Fitting a nanobody to a TFIIB cyclin-like domain

On this largely helical site, oily side chains lie among charged and polar ones, so a binder must cover the former without leaving the latter short of partners. The target is a transcription factor TFIIB cyclin-like domain-containing protein from a Nitrososphaeraceae archaeon.

Target sequence: MPLIDPVKCVLKLANKTGVSEKIKRAGIAYMKQVMDSNASAGRDPMGLAATVLYIACQNYGDRSRSQKYFADAAGISDVTIRNRYQELRRKILVYQHK

Starting nanobody: QVQLVESGGGSVQAGGSLRLSCAASGKTDDIRGFGWFRQAPGKEREGVAALLRLFGGTYYADSVKGRFTVSLDNAKNTVYLQMNSLKPEDTALYYCAALVLRIIVTLNPEEYDYWGQGTQVTVSA

Folding the sequences together gives this model.
């Protein structure tokens, strides 16, 4: 069974959408954090890639591309990208606060 | 591989405001979060504020909530600490720190991988 590398999915989608190199690097770093947080389990890598690239665009002030834009480029629904965003937010914002 | 340089420290009267800056350079794409810490003479270093880069989540020590605000300019790789309503007990050497290896942003200084040299804040009565 072939291995699906979510980082390669970020590269593929970043190239397809023509985001800046800075956003592409940020998306790769965000995907690595998602994988290290065990927040990627059971989810389609292309859907996760769309989500992290959307976040990277927002973080770098590039608001020209909507969630729908990235969903279409990744071959997923608008609902899917919205759900992935909320799931990642919940899983990654959980931290030890003391 | 990451360098942090703080600035904006100084002396101010109680009730005043200061804004600290921390410019990050090097492999800044690897940074997952930033923290502000402080150390007063004779005391242990304590966490003040932290910021998670991915979603911009912020966390504050109870002693500074409502008075201090941490923020990040991703394009400039610069994190800020806006300090309002300053009190003499806020007098300390303030450090910026970057988190690369851990996945959870905390106010525990042991979790942070890179540190600045610090900037002095002095609040007089």
């Amino acid at each position: 069974m072939p291995l699906i590398d979510p980082v390669k999915c970020v590269l593929k989608l970043a190239n397809k959408t023509g985001v800046s190199e800075k956003i592409k690097r940020a998306g790769i770093a965000y995907m690595k954090q998602v994988m290290d947080s065990n927040a990627s389990a059971g989810r389609d890598p292309m859907g996760l890639a769309a989500t992290v690239l959307y976040i990277a665009c927002q973080n770098y002030g590039d608001r020209s591309r909507s969630q729908k834009y990235f969903a279409d480029a990744a071959g997923i629904s608008d609902v899917t990208i919205r759900n992935r965003y909320q799931e990642l937010r919940r899983k990654i914002l959980v931290y030890q606060h003391k | 591989q990451v360098q942090l340089v703080e600035s904006g420290g100084g002396s101010v009267q109680a009730g005043g405001s200061l804004r600290l800056s921390c410019a990050a350079s090097g492999k800044t794409d690897d940074i997952r979060g930033f923290g502000w810490f402080r150390q007063a003479p004779g005391k242990e270093r304590e966490g003040v504020a932290a910021l998670l880069r991915l979603f911009g989540g912020t966390y504050y020590a109870d002693s500074v909530k409502g008075r201090f605000t941490v923020s990040l300019d991703n394009a400039k790789n610069t994190v800020y600490l806006q300090m309002n309503s300053l009190k003499p007990e806020d007098t300390a050497l303030y450090y910026c720190a970057a988190l690369v290896l851990r996945i959870i942003v905390t106010l525990n200084p042991e979790e942070y991988d890179y540190w600045g040299q610090g900037t002095q804040v002095t609040v007089s009565a």

All structures and binding effects here are computed estimates that only experiments could confirm. Numbering runs sequentially along each chain rather than by an antibody scheme. Substitutions are always in the nanobody, and each variant is built on and compared with the current lead, initially the starting design.

What does Leu54→Ile + Phe55→Pro + Ile103→Asn do? In CDR2, Leu54 touches target Tyr30, and Phe55 fills a patch including target Ile55, Tyr85, Leu88 and Ile92. CDR3's Ile103 meets target Asp36 and Ser37.

Prediction: The modelled interaction gets weaker, with no reliable pose. Lost nonpolar contact may be responsible.

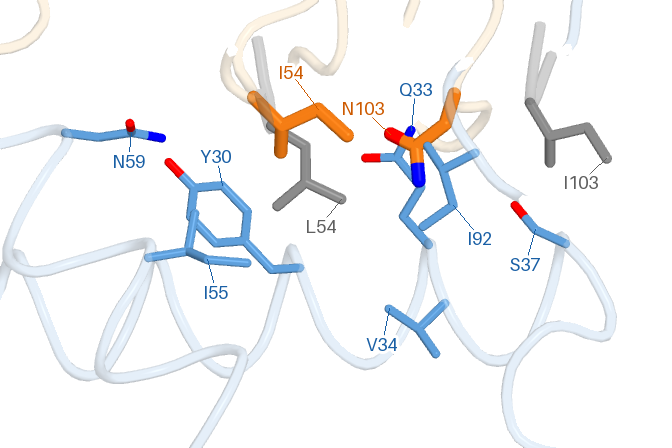
Ile103→Asn and Leu54→Ile overlaid on the earlier pose near target Tyr30 and Ser37, with old side chains gray, new ones orange and target residues blue. Here and below, any dashes link polar atoms that lie close in one sampled model; only those that persist from model to model count as bonds in the text.

What about Arg32→Ser? This CDR1 arginine lies against target Gln33 and forms a salt bridge with target Asp36.

Prediction: It is expected to diminish binding, and placement becomes uncertain. Short, neutral serine probably cannot replace either contact.

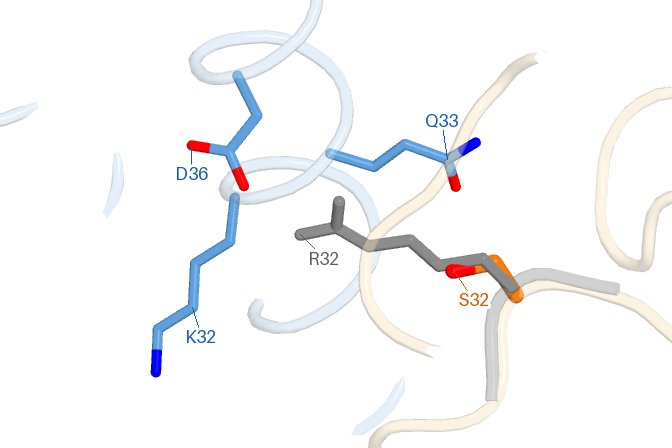
Arg32→Ser overlaid on the earlier pose beside target Gln33 and Asp36.

Does Ile103→Leu matter, where isoleucine rests on target Asp36 and Ser37?

Prediction: It is predicted to improve binding and becomes the current lead. Leucine reaches target Tyr95, and the backbones of Leu103 and Val105 hydrogen-bond to target Gln96, although Leu54 loses its bond to target Asn59. Branching farther from the backbone may let CDR3 settle closer.

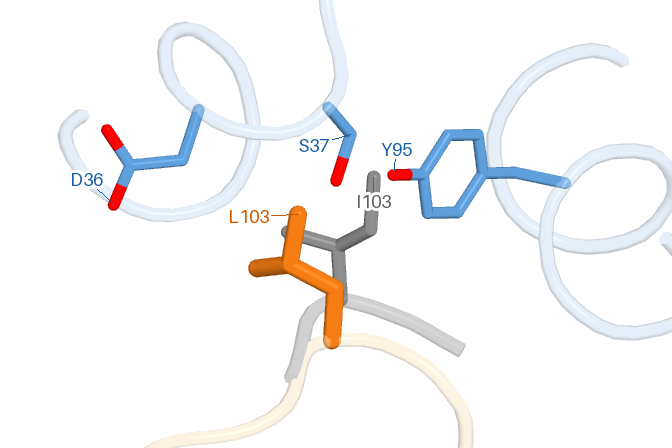
Ile103→Leu beside target Asp36, Ser37 and Tyr95.

How does Asp29→Arg + Leu54→Asp + Leu103→Met fare? CDR1's Asp29 pairs with target Arg25, Leu54 covers target Tyr30 and Ile92, and Leu103 touches target Tyr95.

Prediction: Modelled binding is far weaker, without a dependable pose. Arginine facing arginine and a carboxylate among oily groups are both plausible liabilities.

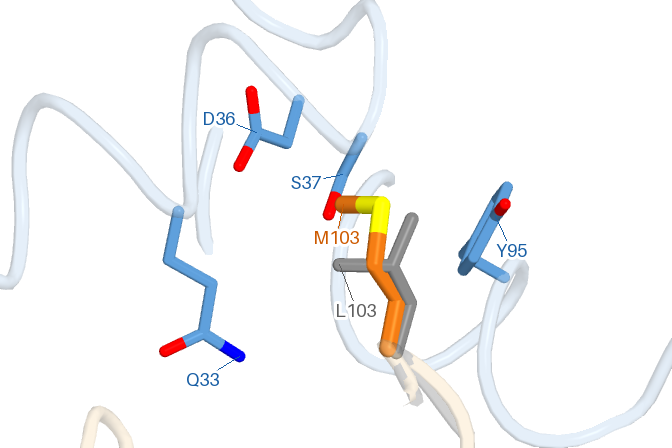
Leu103→Met overlaid on the earlier pose near target Asp36 and Tyr95.

What follows from Asp29→Val + Leu52→Tyr + Phe55→Gln + Leu103→Trp? Besides the Asp29 salt bridge and the packing of Phe55 and Leu103, this alters CDR2's Leu52, which touches target Gln96.

Prediction: The set is predicted to impair binding severely, and no clear pose emerges. It removes a charge pair, puts an amide in the oily patch and may crowd the interface with rings.

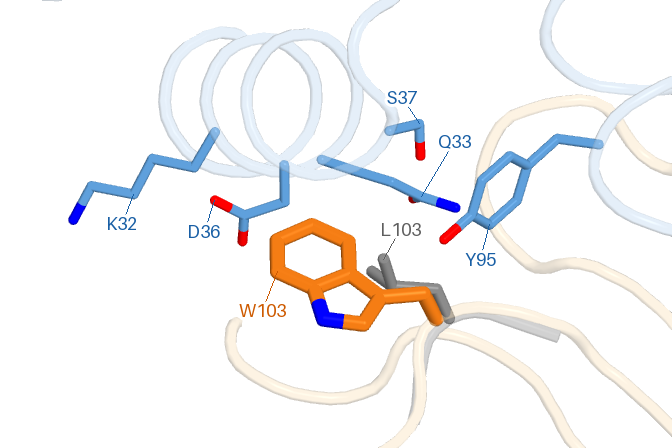
Leu103→Trp overlaid on the earlier pose near target Gln33, Asp36 and Tyr95.

And Leu52→Tyr + Phe55→Asp + Ile104→Leu + Val105→Asn? Leu52 and CDR3's Ile104 and Val105 all contact target Gln96, while Phe55 occupies its patch.

Prediction: The modelled interaction gets much weaker and cannot be placed reliably. Burying aspartate's charge is one likely cost.

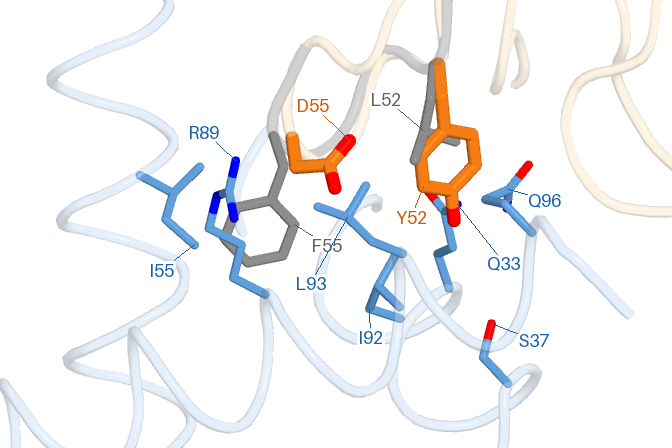
Phe55→Asp and Leu52→Tyr overlaid on the earlier pose near target Ile55, Ile92 and Gln96.

What happens with Arg32→Val + Phe55→Trp + Ile104→Asn? Arg32 pairs with target Asp36, Phe55 touches target Leu88 and Ile92, and Ile104 leans on target Tyr95.

Prediction: Expected binding falls sharply, leaving the pose unresolved. The salt bridge is removed, and tryptophan may be too large.

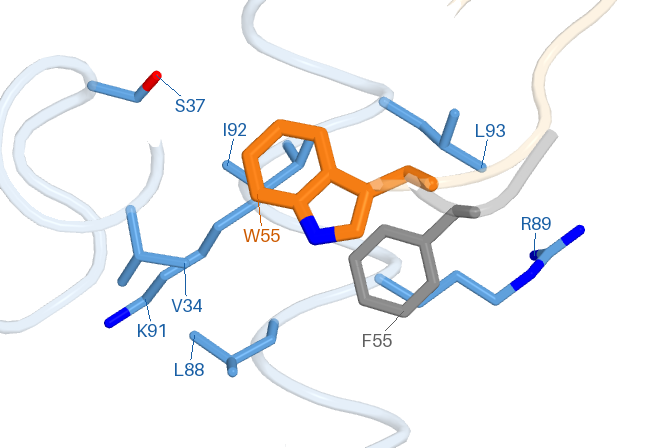
Phe55→Trp overlaid on the earlier pose near target Leu88, Arg89 and Ile92.

How about Leu54→Ile + Phe55→Val + Leu103→Pro + Val105→Asn? The CDR2 pair shares target Ile55 and Ile92, and the CDR3 pair bonds through its backbone to target Gln96.

Prediction: This is predicted to diminish binding greatly, with no trustworthy pose. Valine may be too short, and proline both restricts the loop and lacks a backbone NH.

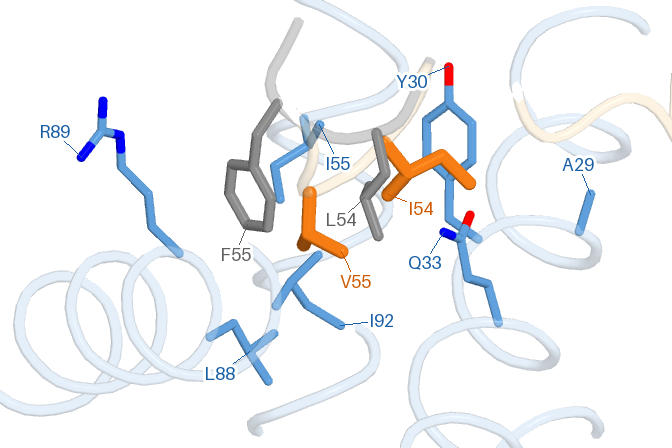
Phe55→Val and Leu54→Ile overlaid on the earlier pose near target Tyr30, Ile55 and Ile92.

What does Arg32→Tyr do to the contact with target Gln33 and Asp36?

Prediction: The modelled interaction gets far weaker and has no settled pose. In this design, a neutral ring apparently cannot compensate for the salt bridge.

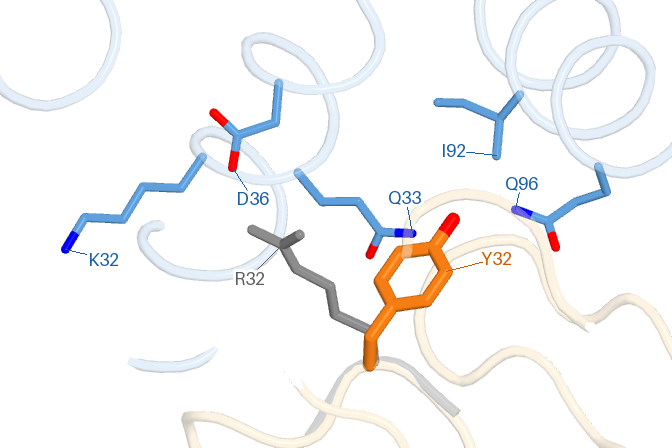
Arg32→Tyr overlaid on the earlier pose beside target Gln33 and Asp36.

What of Asp29→Gly + Arg32→Leu + Arg53→Phe? Asp29 and Arg32 pair with target Arg25 and Asp36, and CDR2's Arg53 hydrogen-bonds to target Tyr60.

Prediction: These changes are predicted to impair binding, and the pose is doubtful. Stripping CDR1 of its salt bridges is a plausible cause.

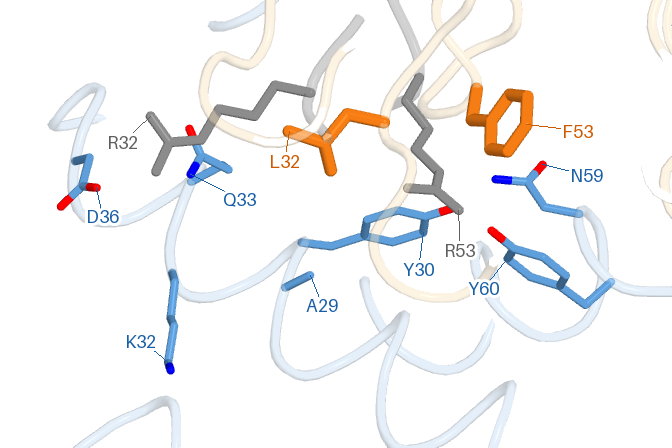
Arg32→Leu and Arg53→Phe near target Gln33, Asp36 and Tyr60.

Where does Phe55→Leu + Gly57→Ile + Ile104→Lys take the design? Phe55 fills its patch, CDR2's Gly57 only grazes target Leu93, and Ile104 touches target Tyr95 and Gln96.

Prediction: The combination is predicted to boost binding greatly and becomes the current lead. Leu55 retains target Tyr85, Arg89 and Ile92, Ile57 rests against target Leu93, and Lys104 hydrogen-bonds to the backbone of target Lys98. The backbones of Arg53 and Leu54 bond to target Asn59 again. Broader oily coverage and new hydrogen bonds may both help, but no substitution is isolated.

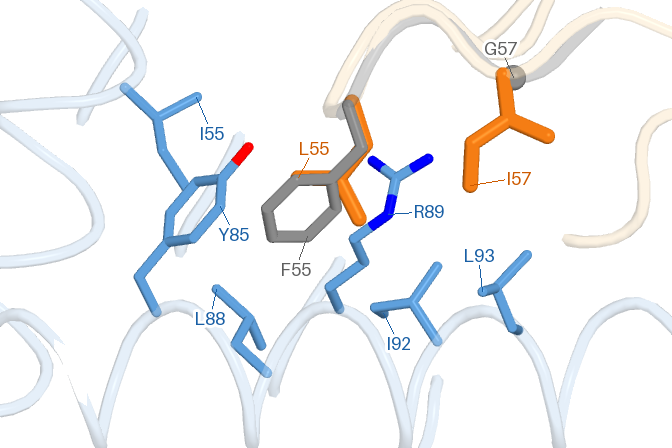
Phe55→Leu and Gly57→Ile near target Tyr85, Ile92 and Leu93.

Does Arg53→Val matter, given arginine's hydrogen bonds to target Asn59 and Tyr60?

Prediction: Modelled binding is essentially unchanged, and the current lead stays. Valine keeps the backbone bond to target Asn59 and trades target Tyr60 for packing against target Tyr30, seemingly an even exchange.

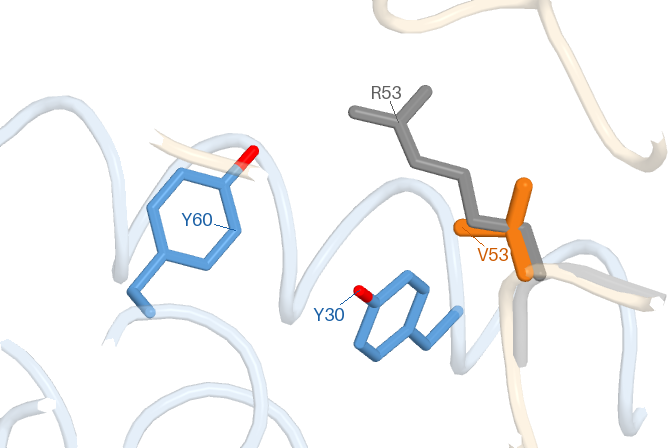
Arg53→Val beside target Tyr30 and Tyr60.

What comes of Leu52→Met + Leu55→Gly + Tyr59→Glu + Leu103→Val? The leucines touch target Gln96, Ile92 and Tyr95 respectively, and CDR2's Tyr59 hydrogen-bonds to target His97.

Prediction: The modelled interaction gets much weaker. The nanobody adopts another pose, with Met52 and Val103 on target Tyr30, Glu59 paired with target Lys22, and Gly55 making no lasting contact. Losing the Leu55 side chain may release the original grip.

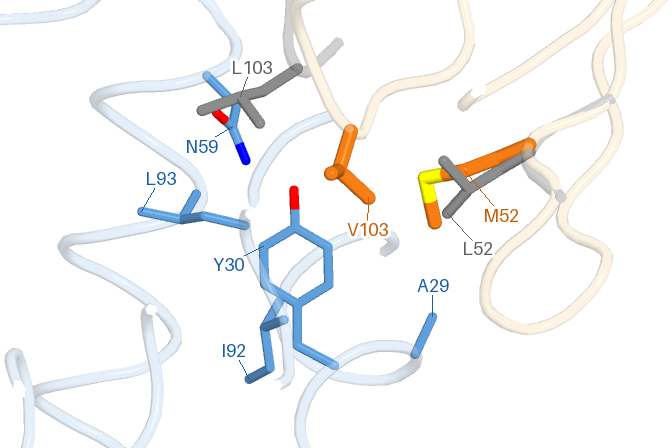
Leu103→Val and Leu52→Met near target Tyr30 and Asn59, with the old binder overlaid on the new pose.

How does Arg32→Asn + Leu52→Met + Leu54→Val + Leu55→Glu behave? Arg32 pairs with target Asp36, while the leucines span target Gln96, Tyr30 and Ile92.

Prediction: It is predicted to impair binding heavily, with no credible placement. A lost salt bridge and a charge in the oily patch could each contribute.

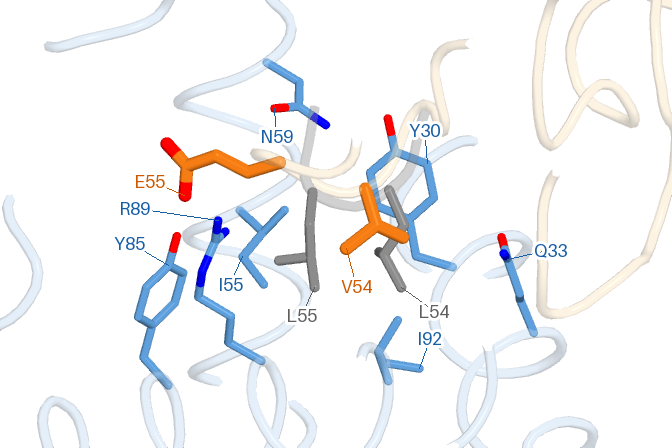
Leu54→Val and Leu55→Glu overlaid on the earlier pose near target Tyr30, Tyr85 and Ile92.

What about Arg53→Val + Leu54→Ile + Leu101→Ser + Pro109→Lys? Arg53 bonds to target Tyr60 and Leu54 touches target Tyr30, Gln33 and Ile92, whereas the two CDR3 residues make no persistent contact.

Prediction: The modelled interaction gets stronger, and this becomes the current lead. Val53 and Ile54 both press on target Tyr30 and keep their backbone bonds to target Asn59, while framework Ala75 gains one to target Lys22. Ser101 and Lys109 stay off the target. Since Arg53→Val alone made little difference, the other substitutions probably contribute, perhaps through loop shape.

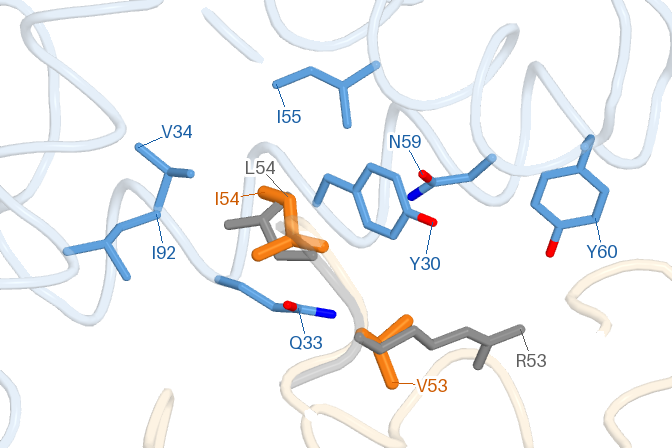
Leu54→Ile and Arg53→Val near target Tyr30, Asn59 and Tyr60.

What does Leu52→Phe change, where leucine now only brushes target Ile92 and Gln96?

Prediction: It is predicted to diminish binding sharply. The ring packs against target Gln33, Ile92 and Gln96, but Leu103 loses target Gln33 and Ile92, suggesting that it is pushed aside.

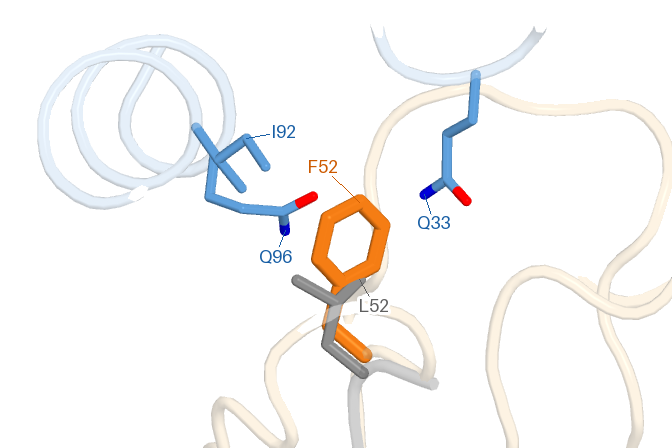
Leu52→Phe among target Gln33, Ile92 and Gln96.

And Asp29→Ser + Leu103→Asn + Val105→Gln? Asp29 pairs with target Arg25, Leu103 touches target Gln33, Ser37 and Ile92, and Val105 contacts target Gln96.

Prediction: Computed binding is far weaker. Ser29 and Asn103 merely skim the target, and Gln105 makes no stable contact. These polar groups apparently replace neither the charge pair nor the packing.

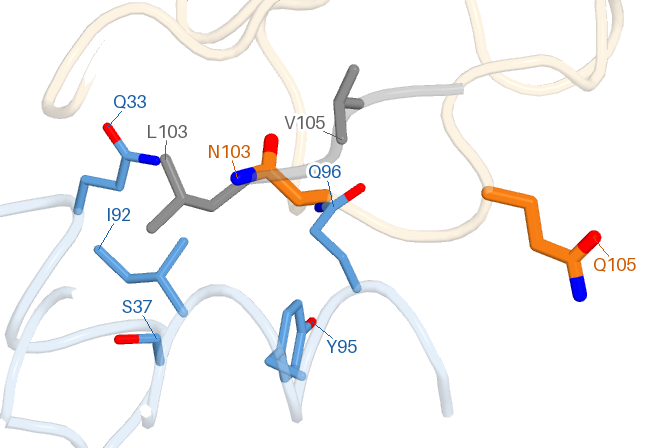
Leu103→Asn and Val105→Gln near target Ile92, Tyr95 and Gln96.

What results from Arg32→Tyr + Gly33→Ser + Leu99→Gln? Arg32 contacts target Gln33 and Asp36, while CDR1's Gly33 and CDR3's Leu99 have no steady target partner.

Prediction: The variant is predicted to improve binding and becomes the current lead. Tyr32 packs against target Gln33 without a salt bridge, and Ile31's backbone gains a hydrogen bond to that same glutamine. Ser33 and Gln99 make no lasting contact. Arg32→Tyr alone fared much worse earlier, so these companions or the intervening substitutions probably help accommodate it.

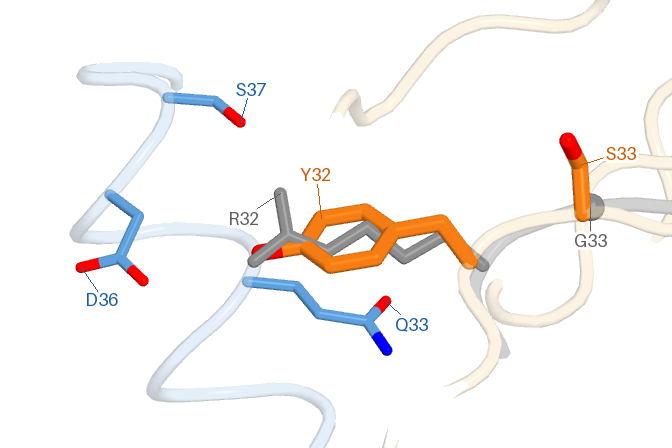
Arg32→Tyr and Gly33→Ser near target Gln33, Asp36 and Ser37.

This last lead is the best design overall, with a confidently modelled interface and far stronger predicted binding than the start.

Final nanobody: QVQLVESGGGSVQAGGSLRLSCAASGKTDDIYSFGWFRQAPGKEREGVAALLVILGITYYADSVKGRFTVSLDNAKNTVYLQMNSLKPEDTALYYCAAQVSRLKVTLNKEEYDYWGQGTQVTVSA

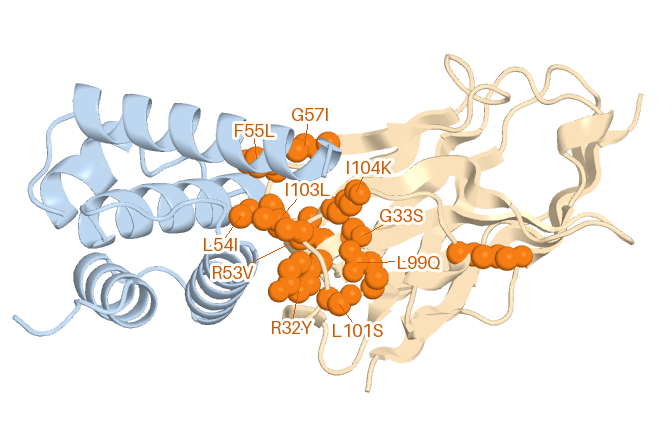
The final complex, with the target pale blue, the nanobody pale orange and side chains that differ from the start as orange spheres.

The predictions favor medium-sized aliphatic side chains in CDR2: Val53 and Ile54 on target Tyr30, Leu55 against target Ile55, Arg89 and Ile92, and Ile57 on target Leu93. In CDR3 they favor Leu103 reaching target Tyr95, with Lys104 bonding to the backbone of target Lys98. Backbone hydrogen bonds to target Asn59 and Gln96 frame this packing, and Asp29 supplies a negative partner for target Arg25. Nanobody position 32 depends on context, with arginine favored in the early designs and tyrosine accommodated in the final one.

The predictions disfavor an aromatic ring at nanobody position 52, loss of the acid at 29, an acid at 54, and polar, charged or very small residues at 55. Apart from Leu52→Phe, these warnings come from combined substitutions, so each is less certain on its own.